# Reading a binder interface on a fish C-type lectin domain

The target is a C-type lectin domain-containing protein from *Lates calcarifer*, a fish. Its binding site poses a mixed chemical problem: exposed aromatic rings want greasy partners, but polar and charged groups sit right beside them, and a nearby helix offers only small side chains. A binder has to cover the rings without leaving the polar groups badly matched. Structures and outcomes alike are in silico predictions, the outcomes read from how a model rates the interface; nothing here is measured.

Target sequence: MKAYQLCFHSSLSSADRFFTCPSGWTRYKNSCYLYVRSGRSWASAATYCSSLGASLASVRDVFDYSFLQDLTRASGSSVAWLGGFYFHGWRWVDQNSFGYTYWSSQNAVSVYQCLHLNTQAGWSNNNCNNAWTFICMRRTDTC

Starting binder, the first template: NNGVDVAKLTAEDLAEMLEERMAKIQEENGVPLSPTVPHVAVIELLQELPGLSEKQADALHEAMEKALEEVRAAQ

In silico complex, binder last:
Amino acid sequence: MKAYQLCFHSSLSSADRFFTCPSGWTRYKNSCYLYVRSGRSWASAATYCSSLGASLASVRDVFDYSFLQDLTRASGSSVAWLGGFYFHGWRWVDQNSFGYTYWSSQNAVSVYQCLHLNTQAGWSNNNCNNAWTFICMRRTDTC
Amino acid sequence: NNGVDVAKLTAEDLAEMLEERMAKIQEENGVPLSPTVPHVAVIELLQELPGLSEKQADALHEAMEKALEEVRAAQ
Repeated sequence: MKAYQLCFHSSLSSADRFFTCPSGWTRYKNSCYLYVRSGRSWASAATYCSSLGASLASVRDVFDYSFLQDLTRASGSSVAWLGGFYFHGWRWVDQNSFGYTYWSSQNAVSVYQCLHLNTQAGWSNNNCNNAWTFICMRRTDTC
Repeated sequence: NNGVDVAKLTAEDLAEMLEERMAKIQEENGVPLSPTVPHVAVIELLQELPGLSEKQADALHEAMEKALEEVRAAQ
């Protein structure tokens, strides 16, 4: 169970496969994603996601990144903040390992510390104060 | 900058600044303590304190990691 037997009673394992996300959120793997059309700085976006019980999205593999690109493109944007930032190395704000990378460009981290996706390329870093749309991710209650 | 001499900030000063910024983030945004809070606090401080030395950045990093550990212990 890891923890999923603890979260639910006797029939919960099968029910976990049929979870639904709240209205406006998109299901992908074991998580719900929300594209937020309002432009915010990286810090403001991160706290906004936190107020929803979520975090700025992290990327673990090529499939995660492709999904986030599709979600952003379907919403009419070409960029979106993700949860990556540079401080003593690149990291994800949700503390997932920063192992998989897909950079299209890397700008000087002394100025450009925040990571955003590009819908037509790998991700890049930029000024954390840019007011951009962003993606929140919330793991489902599926243990 | 607001008259703060960044070059003179000690590790203790930076740890205190981080704690104060975390509290401000939680109060102003009504958000619970989570790994997001120390990370956002660091980003905001880096924007306000350009030109930190390597030793100062190391100290801020140690403070951030301590805060993250405290977050995990509270979970």

On the target, the rings are W42, F85, F87 and W92. The polar neighbors include H88, R91, Q95 and Q113, and the helix with small side chains carries A43, A46, T47 and S50. The binder is a small protein of three helices. In the starting model, helix 2 lies across much of the site: its H39 and I43 touch F85, while V42 and L46 touch F87. Helix 3 adds L60, H61 and M64 around F87, and the end of helix 1 and the loop after it reach T47 and S50. Each mutant below carries one mutation and is compared with the template, the best design so far.

## Helix 3 at F87, and the loop near S50

The first mutant is L60R, in helix 3. With L60R, the predicted hold of the binder on the target loosens badly, so the template stays as it is. In the template, L60 packs against the target's F87, a greasy side chain against an aromatic ring. R60 still touches F87, but now brings a positive charge to that contact. The likely problem is the charge, which prefers water to a greasy surface. Contacts from the binder's T36 to A46 and S50 also disappear, as does the hydrogen bond from H39 to the backbone of V93.

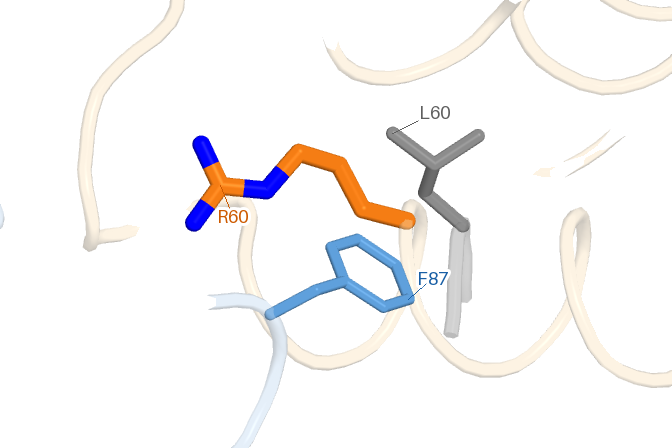
L60R beside the target's F87, with the old side chain in gray, the new one in orange and the target in blue. Throughout, dashed lines are the polar contacts of just the one model drawn; only those that persist from model to model count as bonds in the text.

Next comes P32E, in the loop between helices 1 and 2. For P32E, predicted binding is much lower, and the template is kept. P32 only grazes the target's S50, and E32 makes no lasting contact at all. Losing so slight a touch hardly seems enough to explain so large a drop. The new negative charge may matter more, though the contacts do not show how.

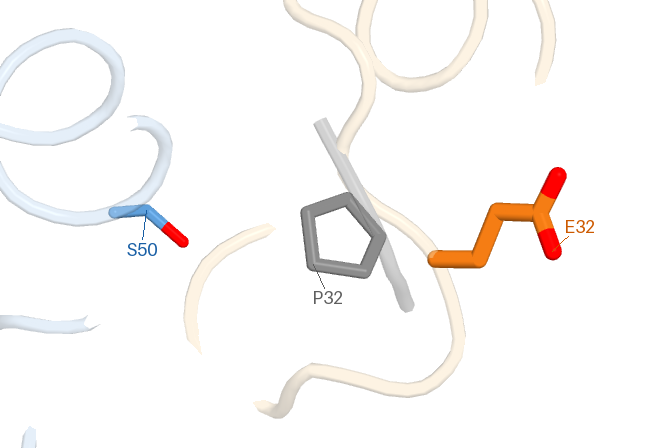
P32E in the binder's loop, near the target's S50.

## Helix 2 over A43 and F87

E44W sits in helix 2, facing the target's helix. Following E44W, this binder is expected to bind the target less tightly, so the template does not change. E44 rests against A43, one of the small residues on that helix, and W44 touches the same alanine. What differs is mainly size: a large ring replaces a slimmer side chain, and it may be too bulky for this spot. The contact between the binder's V40 and the target's T47 is lost as well.

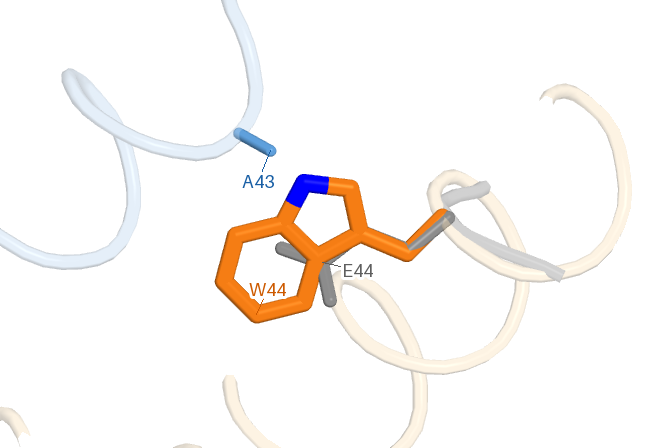
E44W against the target's A43.

L46R lies one turn or so further along the same helix. My guess, going by the model, is that L46R weakens binding, and the template stands. L46 packs on F87, and R46 keeps that contact while swapping a greasy side chain for a charged one. As with L60R, a charge set against the ring is the probable cost. Some contacts elsewhere go too: N29 with T47, I43 with C128, and the hydrogen bond from H39 to the backbone of V93.

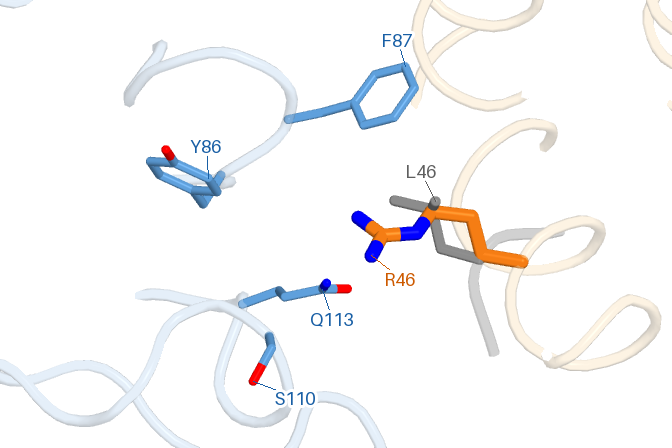
L46R with the target's Y86, F87, S110 and Q113.

## Back to F87, then the start of helix 2

L60I returns to the helix 3 position already tried with arginine. With L60I, the binder is expected to bind just as tightly, and the template is retained. L60 and I60 both pack on F87, and both are greasy and similar in size. Set beside L60R, this suggests that the position needs a greasy side chain more than it needs leucine itself. The binder's I43 loses its contact with C128, with no visible penalty.

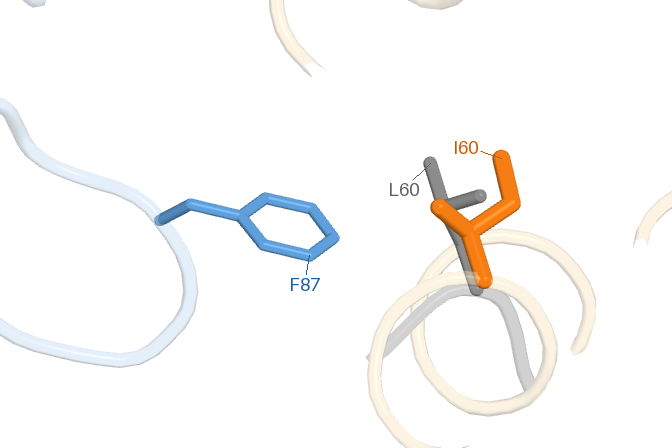
L60I beside the target's F87.

P35L is at the start of helix 2. Now, when it comes to P35L, predicted binding gets much worse, and the template remains in place. P35 packs on the target's Q95, and so does L35. The binder's S34 even gains a hydrogen bond to S50, while E44 loses its contact with A43. These changes do not account for so large a loss. Proline is much more rigid than leucine, so the backbone here may matter, but the contacts cannot confirm it.

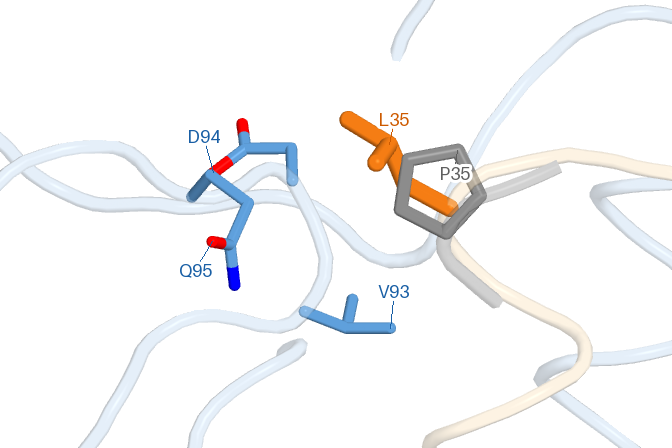
P35L with the target's V93, D94 and Q95.

## H88 and the F85–V93 strands

A57N is in helix 3, close to H88. With A57N, the predicted hold of the binder on the target tightens, and this mutant becomes the new template. A57 scarcely reaches F87 and H88, and its small methyl group cannot form a hydrogen bond. N57 forms one to H88 through its side chain, and the backbone at the same residue forms another. The binder's H61 also gains a hydrogen bond to H88. In exchange, D58 gives up its own bond to H88, and H39 gives up its bond to the backbone of V93. A polar side chain facing a polar histidine is the likely source of the gain.

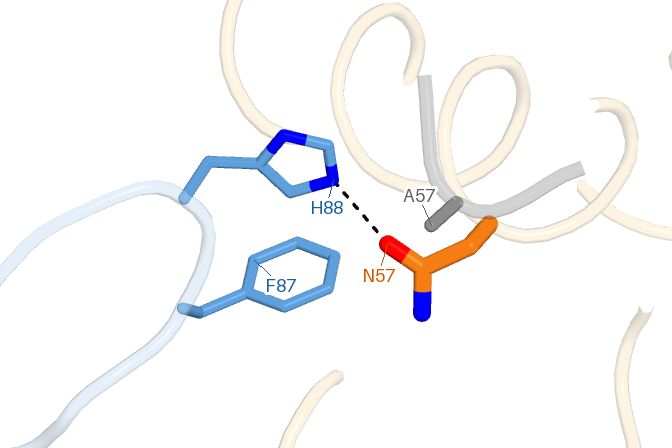
A57N with the target's F87 and H88.

H39F is in helix 2, and it is built on the template that carries N57. For H39F, predicted binding is higher, so this mutant in turn becomes the template. H39 packs on F85 and V93. F39 keeps both contacts and adds one to Q95. A fully greasy ring probably suits F85 and V93 better than histidine's more polar one. Nearby, the binder's Q47 trades its hydrogen bond to N129 for one to Q113 and touches C128, while T36 loses A46 and S50.

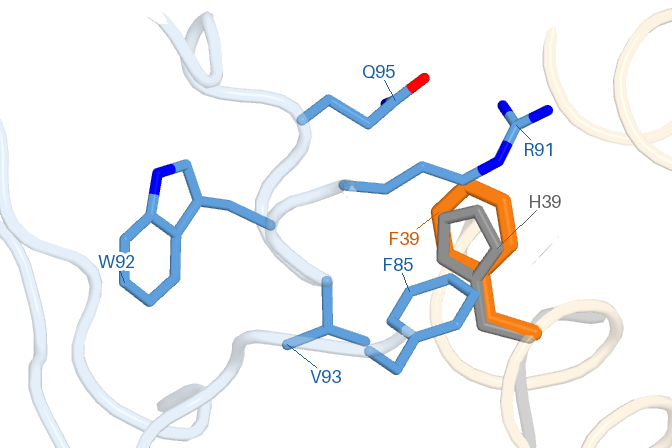
H39F with the target's F85, R91, W92, V93 and Q95.

## The edge at R91 and the center at W42

E65K reverses a charge in helix 3, at the edge of the site. Following E65K, this binder is predicted to bind the target as tightly as the template, which is kept. The starting model has a salt bridge between E65 and the target's R91, but in the current template E65 barely reaches that arginine. K65 has no lasting contact. With so little interaction left to lose, a neutral result is reasonable.

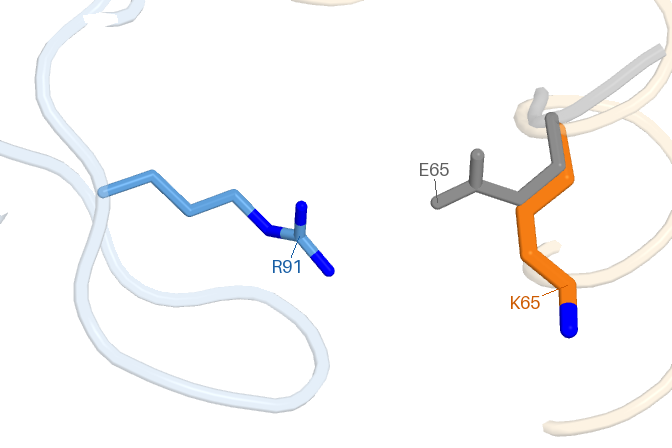
E65K near the target's R91.

I43E places a negative charge in the middle of helix 2. My guess, again from the model, is that I43E weakens binding, so the template holds. I43 packs on W42, F85, C114 and C128, a largely greasy group. E43 still touches all of these except C114, but a charged side chain is a poor match for such surroundings, which probably explains the loss. Neighboring contacts also shift: F39 exchanges Q95 for R91, and E44 lets go of A43.

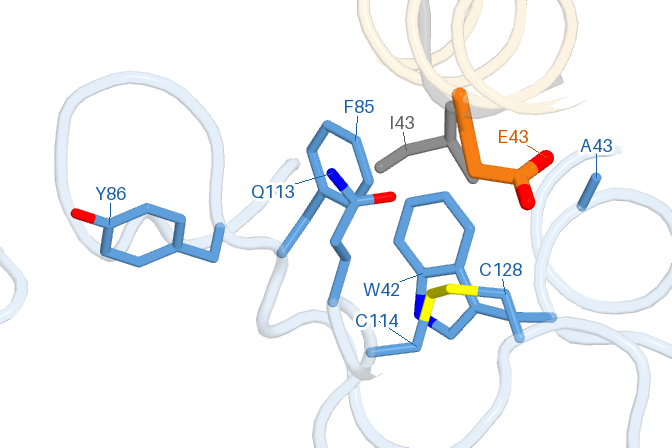
I43E with the target's W42, A43, F85, Y86, Q113, C114 and C128.

E65Q takes the charge off position 65 instead of reversing it. With E65Q, the binder is expected to bind just as tightly, and the template carries on. Q65 makes no lasting contact with R91, just like K65. Negative, positive and neutral side chains therefore come out about even here, which suggests that in this template the position contributes little.

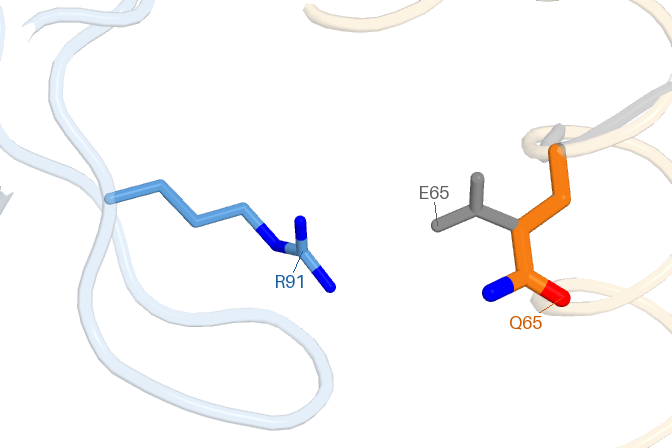
E65Q near the target's R91.

## Helix 1, and F87 again

A11K is in helix 1, away from the target. Now, when it comes to A11K, predicted binding stays where it was, and so does the template. Neither A11 nor K11 has a lasting contact with the target, so the added charge has nothing there to help or disturb. The contact between V40 and T47 drops out, without apparent effect.

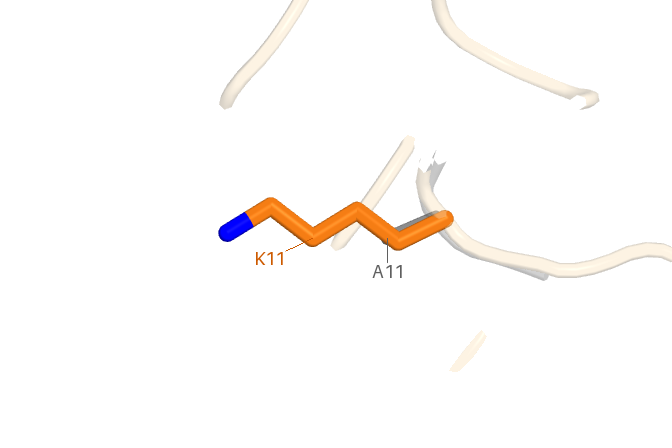
A11K in helix 1, with no target residue close enough to be drawn.

V42S brings a small polar side chain to F87 from helix 2. With V42S, the predicted hold of the binder on the target is unchanged, and the template is left alone. V42 and S42 both pack on F87. Serine is less greasy than valine, but it is small and uncharged, which may be why it is tolerated. The hydrogen bonds to H88 from the backbone of N57 and from H61 are lost, yet the prediction does not fall.

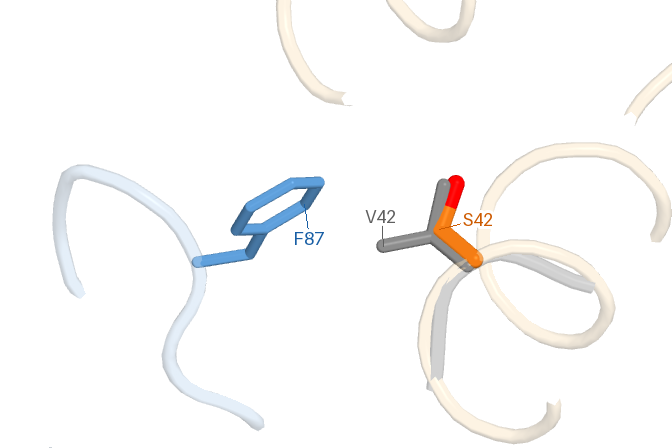
V42S beside the target's F87.

N29G is at the end of helix 1. For N29G, predicted binding is steady, and the template persists. N29 packs on T47, whereas G29, with no side chain to offer, only brushes T47 and S51. The contact made by N29 therefore seems to add little by itself.

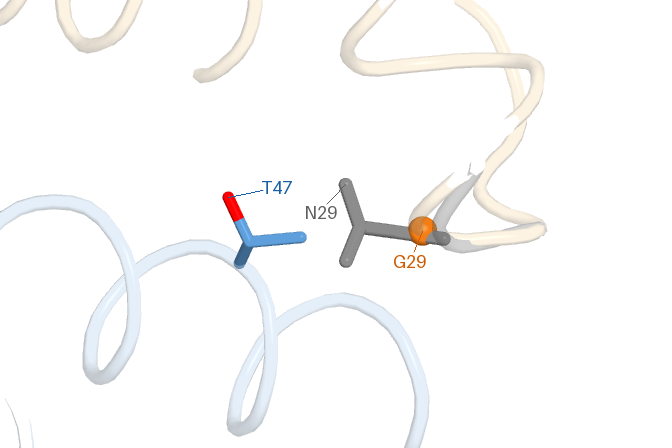
N29G near the target's T47.

## A43 and S50 once more

E44V revisits the position tried earlier with tryptophan. Following E44V, this binder is predicted to bind the target as tightly as the template, which stays. E44 packs on A43, and V44 barely meets it. Losing the charge and most of the contact costs nothing visible, so the trouble with E44W more likely came from its bulk.

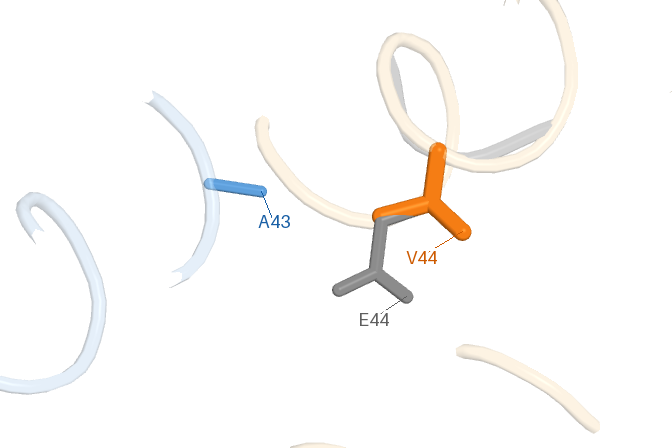
E44V against the target's A43.

P32N revisits the loop. My guess, from the model, is that P32N leaves binding unchanged, and the template is kept. N32 loses the faint contact with S50, just as E32 did, yet only E32 brought a large predicted drop. That points to the negative charge as the problem, with the caution that the two mutants were built on different templates.

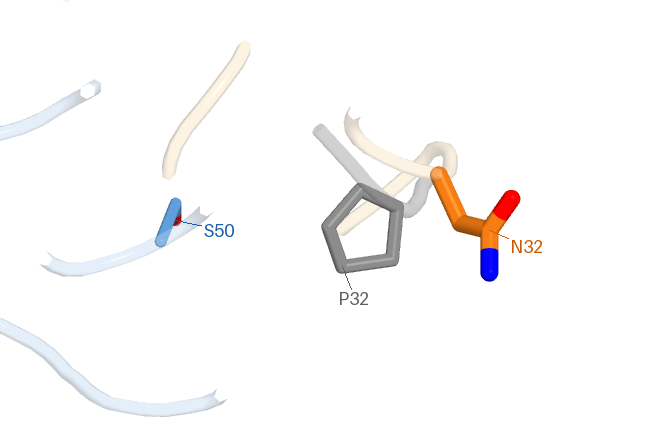
P32N in the binder's loop, near the target's S50.

## The best design and what the site wants

The best design carries two mutations, A57N and H39F. Its predicted binding is far better than the starting binder's, and the model is confident of the interface.

Final binder: NNGVDVAKLTAEDLAEMLEERMAKIQEENGVPLSPTVPFVAVIELLQELPGLSEKQNDALHEAMEKALEEVRAAQ

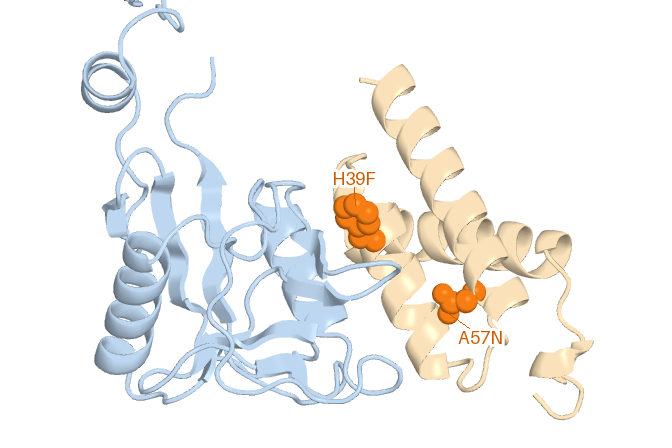
The whole final complex, with the target in pale blue, the binder in pale orange and the side chains that differ from the start as orange spheres.

The predictions favor a greasy center. Around F87, position 60 accepts leucine or isoleucine but not arginine, and position 46 also does worse with arginine. Position 42 tolerates serine, so the warning is about charge more than polarity. Position 43, which faces W42 and F85, favors isoleucine over glutamate. Position 39, against F85 and V93, favors phenylalanine over histidine, though this was tested only with N57 present.

Beside that center, H88 rewards a polar partner: asparagine at position 57 can hydrogen-bond where alanine cannot. Against the small residue A43, position 44 should avoid great bulk, while glutamate and valine do equally well.

In the approach to helix 2, the predictions favor keeping P35 over leucine, for reasons the contacts leave open. At position 32, proline or asparagine is preferable to glutamate. Positions 11, 29 and 65 look permissive in the mutants tried, so they offer room for change but little sign of a gain in binding.